Redesigning a minibinder for a DUF7668 domain protein

The target is a DUF7668 domain-containing protein from Pseudomonadota: MQSMDCAAVDLVKHVVELLVAGEFDAAAQVASYSRLSAEDIAEAIRSYGCILINPPSHVWQELDVISVAIAAQPTWSVVCNLWTLEEGRSDLSLVCTIAMPAGIDGPSIEIDGIYVR

The starting binder is: RPTTEEVVFALTVNGVEYVVIAERSLETGDLRRVFLAGPGADRVYEQLSDDDRDEIVAAARERFAAQ

All structures and binding effects here are computed rather than measured, so they may be mistaken.

What is the predicted outcome of Y18W/V44I for complex formation? The binder's Y18, in strand 2, rests against the target's I70, which V44 in helix 1 just brushes. Complex formation is predicted to be disfavoured, and the starting design remains the baseline. No reliable pose emerges. Both replacements are bulkier and may crowd I70, though either could be responsible.

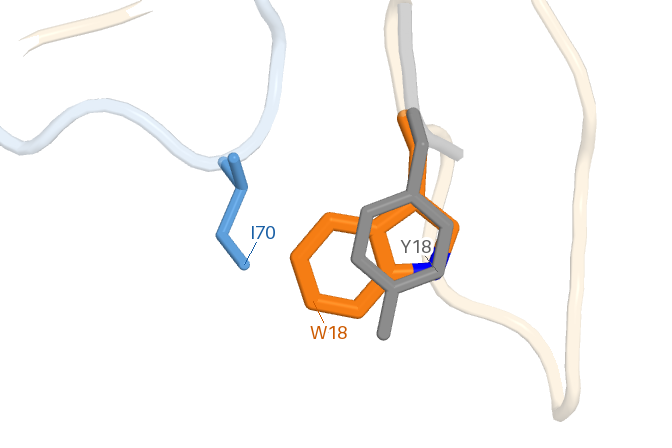
Y18W beside the target's I70, with the old side chain gray, the new one orange and target residues blue. Each close-up shows one of several predicted models, with close polar atoms joined by dashes; a bond that most other predictions lack is treated as absent in the text.

A basic question: what does A37G do to affinity? A37 sits in a binder loop, lightly touching the target's V68, S77 and T97. The mutation sharply reduces predicted affinity, leaving the binder without a convincing placement. Glycine removes a methyl group and frees the backbone, so even this small side chain may help seat the loop.

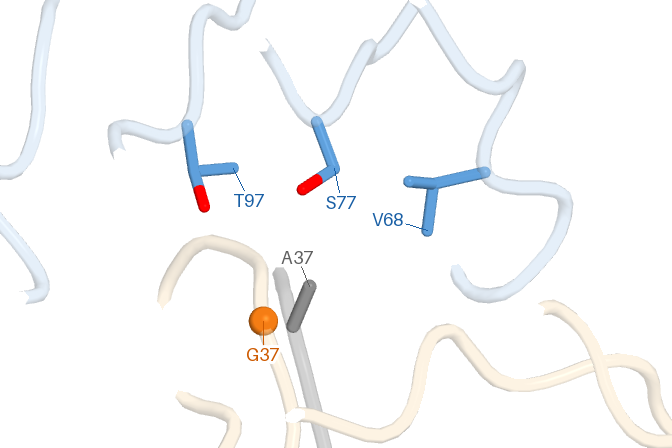
A37G with the target's V68, S77 and T97.

Does V44E sacrifice binding strength? This is the helix 1 valine that grazes the target's I70. Yes, predicted strength drops, and the docking becomes uncertain. A charged carboxylate is probably a poor neighbour for a hydrophobic isoleucine.

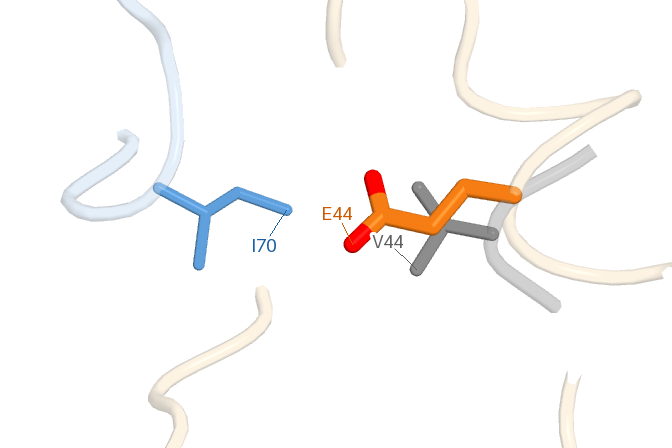
V44E near the target's I70.

Should we worry that D42H might wreck binding? The binder's D42, in helix 1, forms a salt bridge with the target's R35. Yes, binding is predicted to worsen greatly, with no dependable pose. Histidine lacks the negative charge that pairs with arginine, suggesting that this bridge helps anchor the complex.

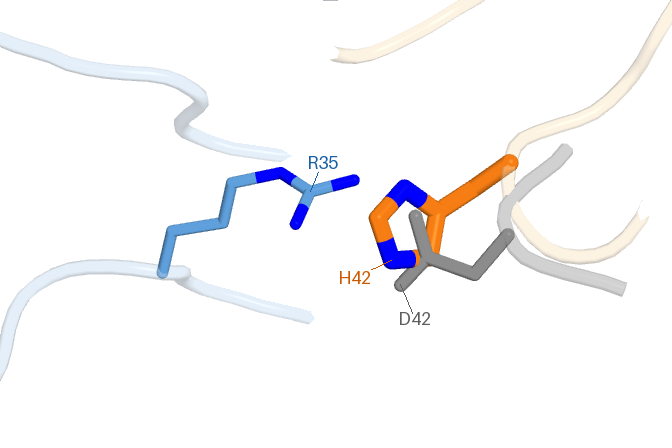
D42H and the target's R35, with the variant laid onto the earlier design's pose.

True or false: would E5S/F9M outperform the baseline? Both positions lie in binder strand 1, where E5 leans on the target's V116 and F9 skims its I66. False, it is predicted to underperform badly, and the complex cannot be placed with confidence. Serine may be too short to reach V116, or losing the phenylalanine ring may unsettle the strand.

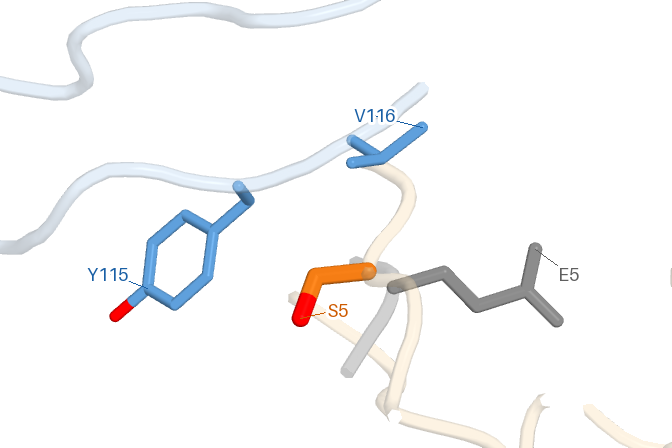
E5S with the target's Y115 and V116.

In what direction, if any, does F35I move binding? The binder's F35, in strand 3, lies against the target's R35 and D112. Predicted binding moves downward. Isoleucine keeps the R35 contact but loses D112, and the binder's T4 also parts from the target's Y115. A short, branched side chain seems unable to cover the same surface as a flat ring.

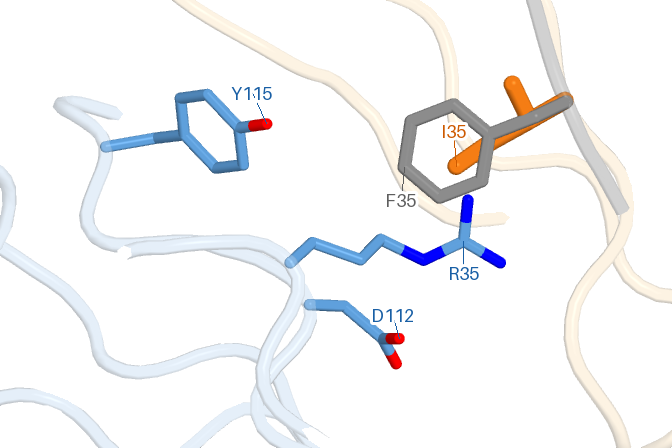
F35I with the target's R35, D112 and Y115.

How should A37Y affect complex formation? It replaces the loop alanine that sits lightly against the target's V68, S77 and T97. Complex formation is predicted to be strongly disfavoured, and no trustworthy pose appears. Tyrosine probably overfills the space. Since glycine also fares badly, the site seems to want a side chain, but a small one.

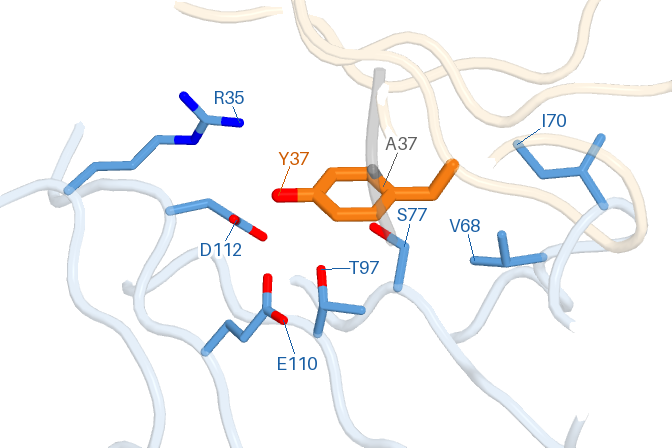
A37Y, laid onto the earlier design's pose, among the target's R35, V68, I70, S77, T97, E110 and D112.

What does E17L do to affinity for the target? The binder's E17, in strand 2, has only glancing contact with the target's S67, A69 and I70. Predicted affinity falls steeply, and the binder finds no clear position. Such faint contacts do not explain the loss, although this edge may prefer a polar side chain that can face water.

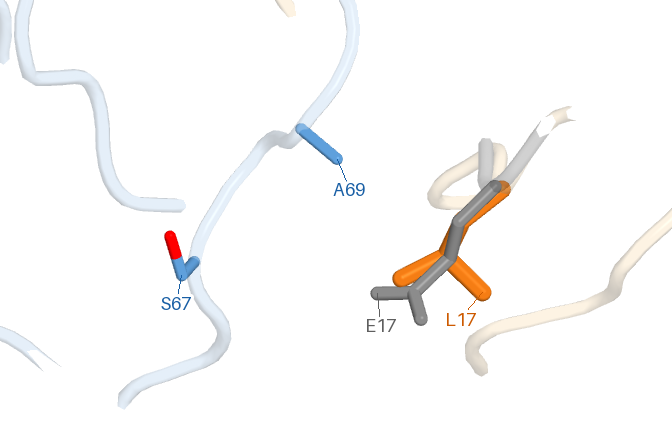
E17L beside the target's S67 and A69.

Does V8A cost any binding strength? V8, in binder strand 1, nestles against the target's V79 and V95. Yes, strength is predicted to suffer, and the pose becomes unreliable. Alanine likely leaves a gap where the valines formed a small hydrophobic cluster.

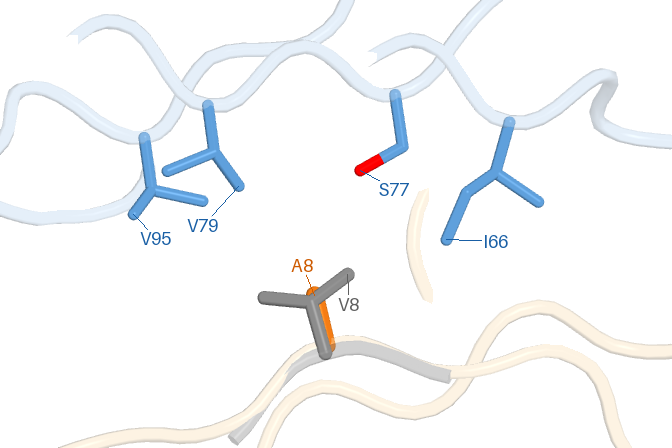
V8A with the target's I66, S77, V79 and V95.

Is there reason to fear F35Y? It adds a hydroxyl to the binder ring that meets the target's R35 and D112. Yes, binding is predicted to weaken, with no settled arrangement of the complex. The hydroxyl may lack room or a hydrogen-bonding partner. Taken with the isoleucine result, this suggests a fit that depends on phenylalanine's particular shape.

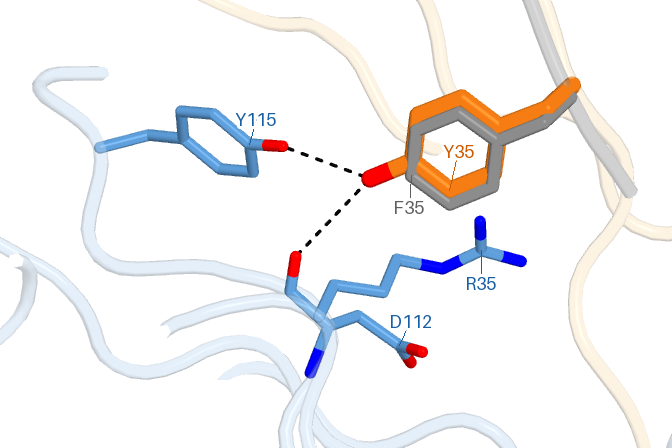
F35Y with the target's R35, D112 and Y115.

Would E5Q beat the baseline, true or false? The binder's E5 rests on the target's V116, next to the end of that chain. True, it is predicted to bind better, and it becomes the baseline. Q5 lies against the target's R117 and hydrogen bonds to its backbone. Glutamine keeps glutamate's reach while gaining a hydrogen-bond donor, which plausibly suits the exposed backbone oxygens there.

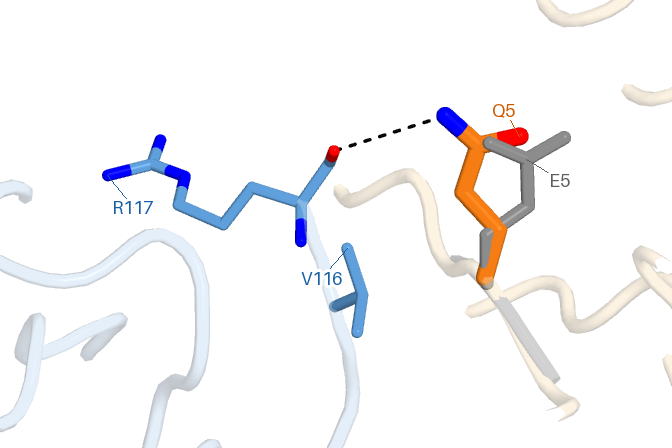
E5Q with the target's V116 and R117.

Which way, if at all, does F9V/A10L shift binding? These neighbours in binder strand 1 each brush the target's I66. Predicted binding shifts far downward. L10 now presses on I66, but V9 has no lasting target contact, and the binder's T4 and V8 lose the target's Y115 and V95, respectively. The pair may displace the strand, trading established contacts for a local gain.

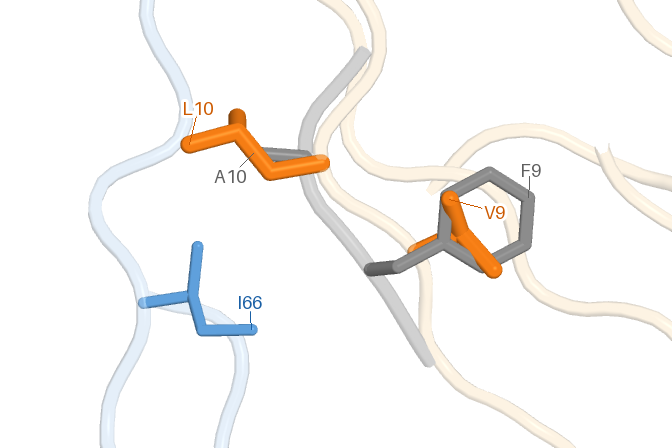
F9V/A10L beside the target's I66.

What do you predict for complex formation with E23K/R33H? The binder's E23, in strand 2, touches and hydrogen bonds to the target's Y115, while its R33, in strand 3, sits near the like-charged target R35. Complex formation is predicted to be less favourable. K23 keeps both interactions with Y115, and H33 just grazes R35, so the contacts offer little explanation. Lysine might simply reintroduce the positive charge that histidine removes from this region.

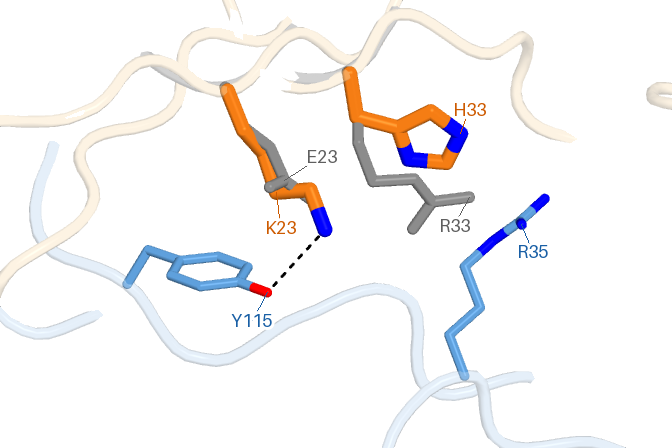
E23K/R33H with the target's R35 and Y115.

And what does Y45W do to affinity? Y45, in binder helix 1, makes no consistent contact with the target. The mutation lowers predicted affinity. W45 also stays clear of the target, so any effect is probably indirect, perhaps through the binder's own packing.

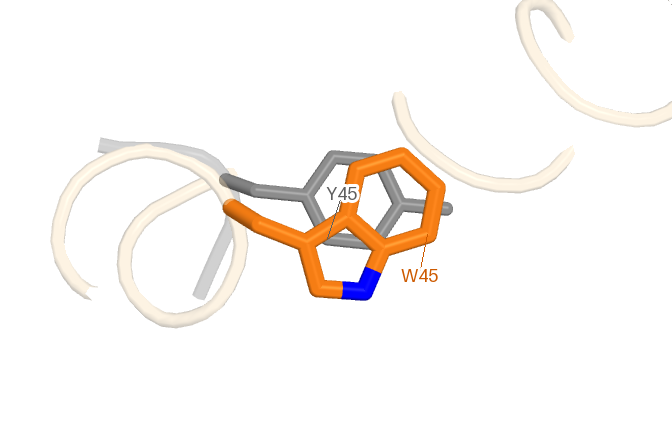
Y45W, with no target residue close enough to draw.

Does E6V/Q47L give up binding strength? In strand 1, the binder's E6 contacts the target's V95 and Y115 and shares a backbone hydrogen bond with its V116. The binder's Q47, in helix 1, has no regular target contact. No, predicted strength improves greatly, and both mutations join E5Q in the baseline. V6 retains Y115 and the backbone bond, though not V95, while L47 remains away from the target. Valine favours strands and spares this hydrophobic patch a charge, and leucine may steady the helix, but their contributions cannot be separated.

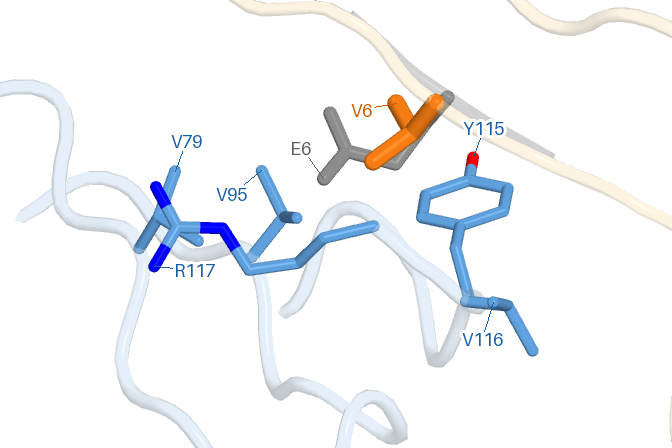
E6V with the target's V79, V95, Y115, V116 and R117.

Should F64L make us nervous about binding? F64 belongs to binder helix 2 and has no persistent target contact. Yes, binding is expected to decline. L64 does not engage the target either, yet the binder's Q5 loses both its packing and its hydrogen bond with the target's R117. The phenylalanine may support the fold that presents strand 1.

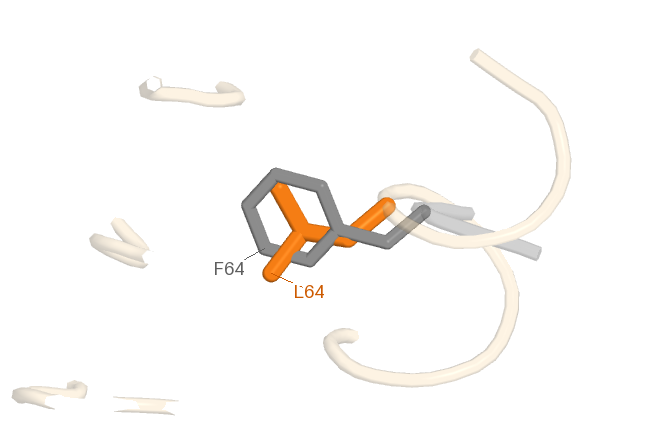
F64L, with no target residue near enough to show.

True or false: would E23W outdo the baseline? The binder's E23 lies against the target's Y115 and hydrogen bonds to it. True, it is predicted to bind better, and it is carried forward. W23 gives up that bond but spreads across the target's R35, L36 and Y115 and hydrogen bonds to the backbone of D112. The binder's Q5 also gains contact with target V116, and its V6 and I21 with target V95. A broad ring with an NH donor seems to fill this site better than a slender, charged chain.

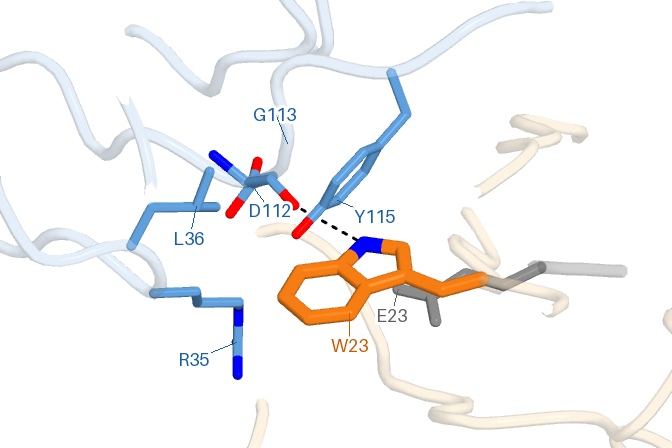
E23W with the target's R35, L36, D112, G113 and Y115.

In what direction, if any, does Q67D push binding? Q67, the binder's C-terminal residue, only skims the target's R117. Predicted binding goes sharply downward. D67 forms no stable contact, despite carrying the opposite charge to arginine. The binder's Q5, V8 and W23 also lose the target's V116, V95 and R35, respectively, hinting at a wider shift whose cause is unclear.

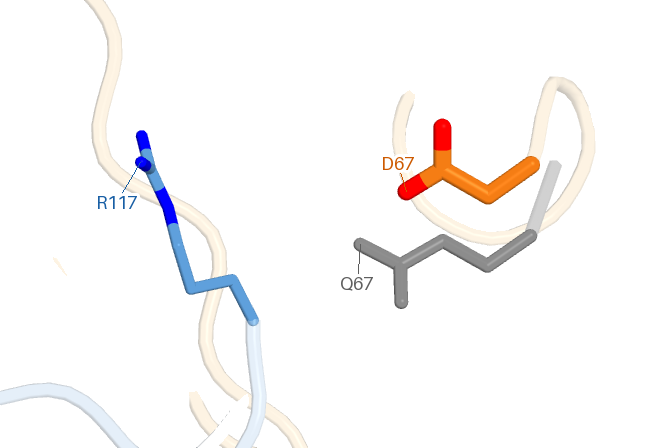
Q67D near the target's R117.

The best design carries E5Q/E6V/E23W/Q47L and is predicted to bind far better than the start, with a confidently modelled interface: RPTTQVVVFALTVNGVEYVVIAWRSLETGDLRRVFLAGPGADRVYELLSDDDRDEIVAAARERFAAQ

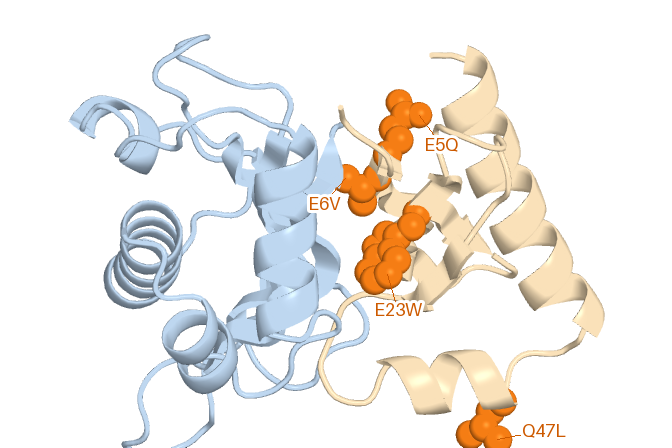
The final complex, with the target pale blue, the binder pale orange and side chains that differ from the start as orange spheres.

For this target, the predictions favour a binder whose first strand pairs with the backbone of target V116, through positions 4 and 6. They favour glutamine at binder position 5, beside target R117, and valines at 6 and 8 against the hydrophobic surface formed by target V79, V95 and Y115, although V6 is only tested alongside L47. The binder's Y18 and V19 cover the target's I66, V68 and I70, and its R1 and P2 meet the target's S47 and Y48.

Around the target's R35 and D112, the preferred binder residues are tryptophan at 23, phenylalanine at 35 and a negatively charged aspartate at 42. Alanine suits the apparently tight space at binder position 37. The predictions discourage shrinking V8, putting a charge at 44, making 17 hydrophobic or ending the chain in aspartate. They also favour keeping the binder's Y45 and F64, which seem to matter without steadily touching the target.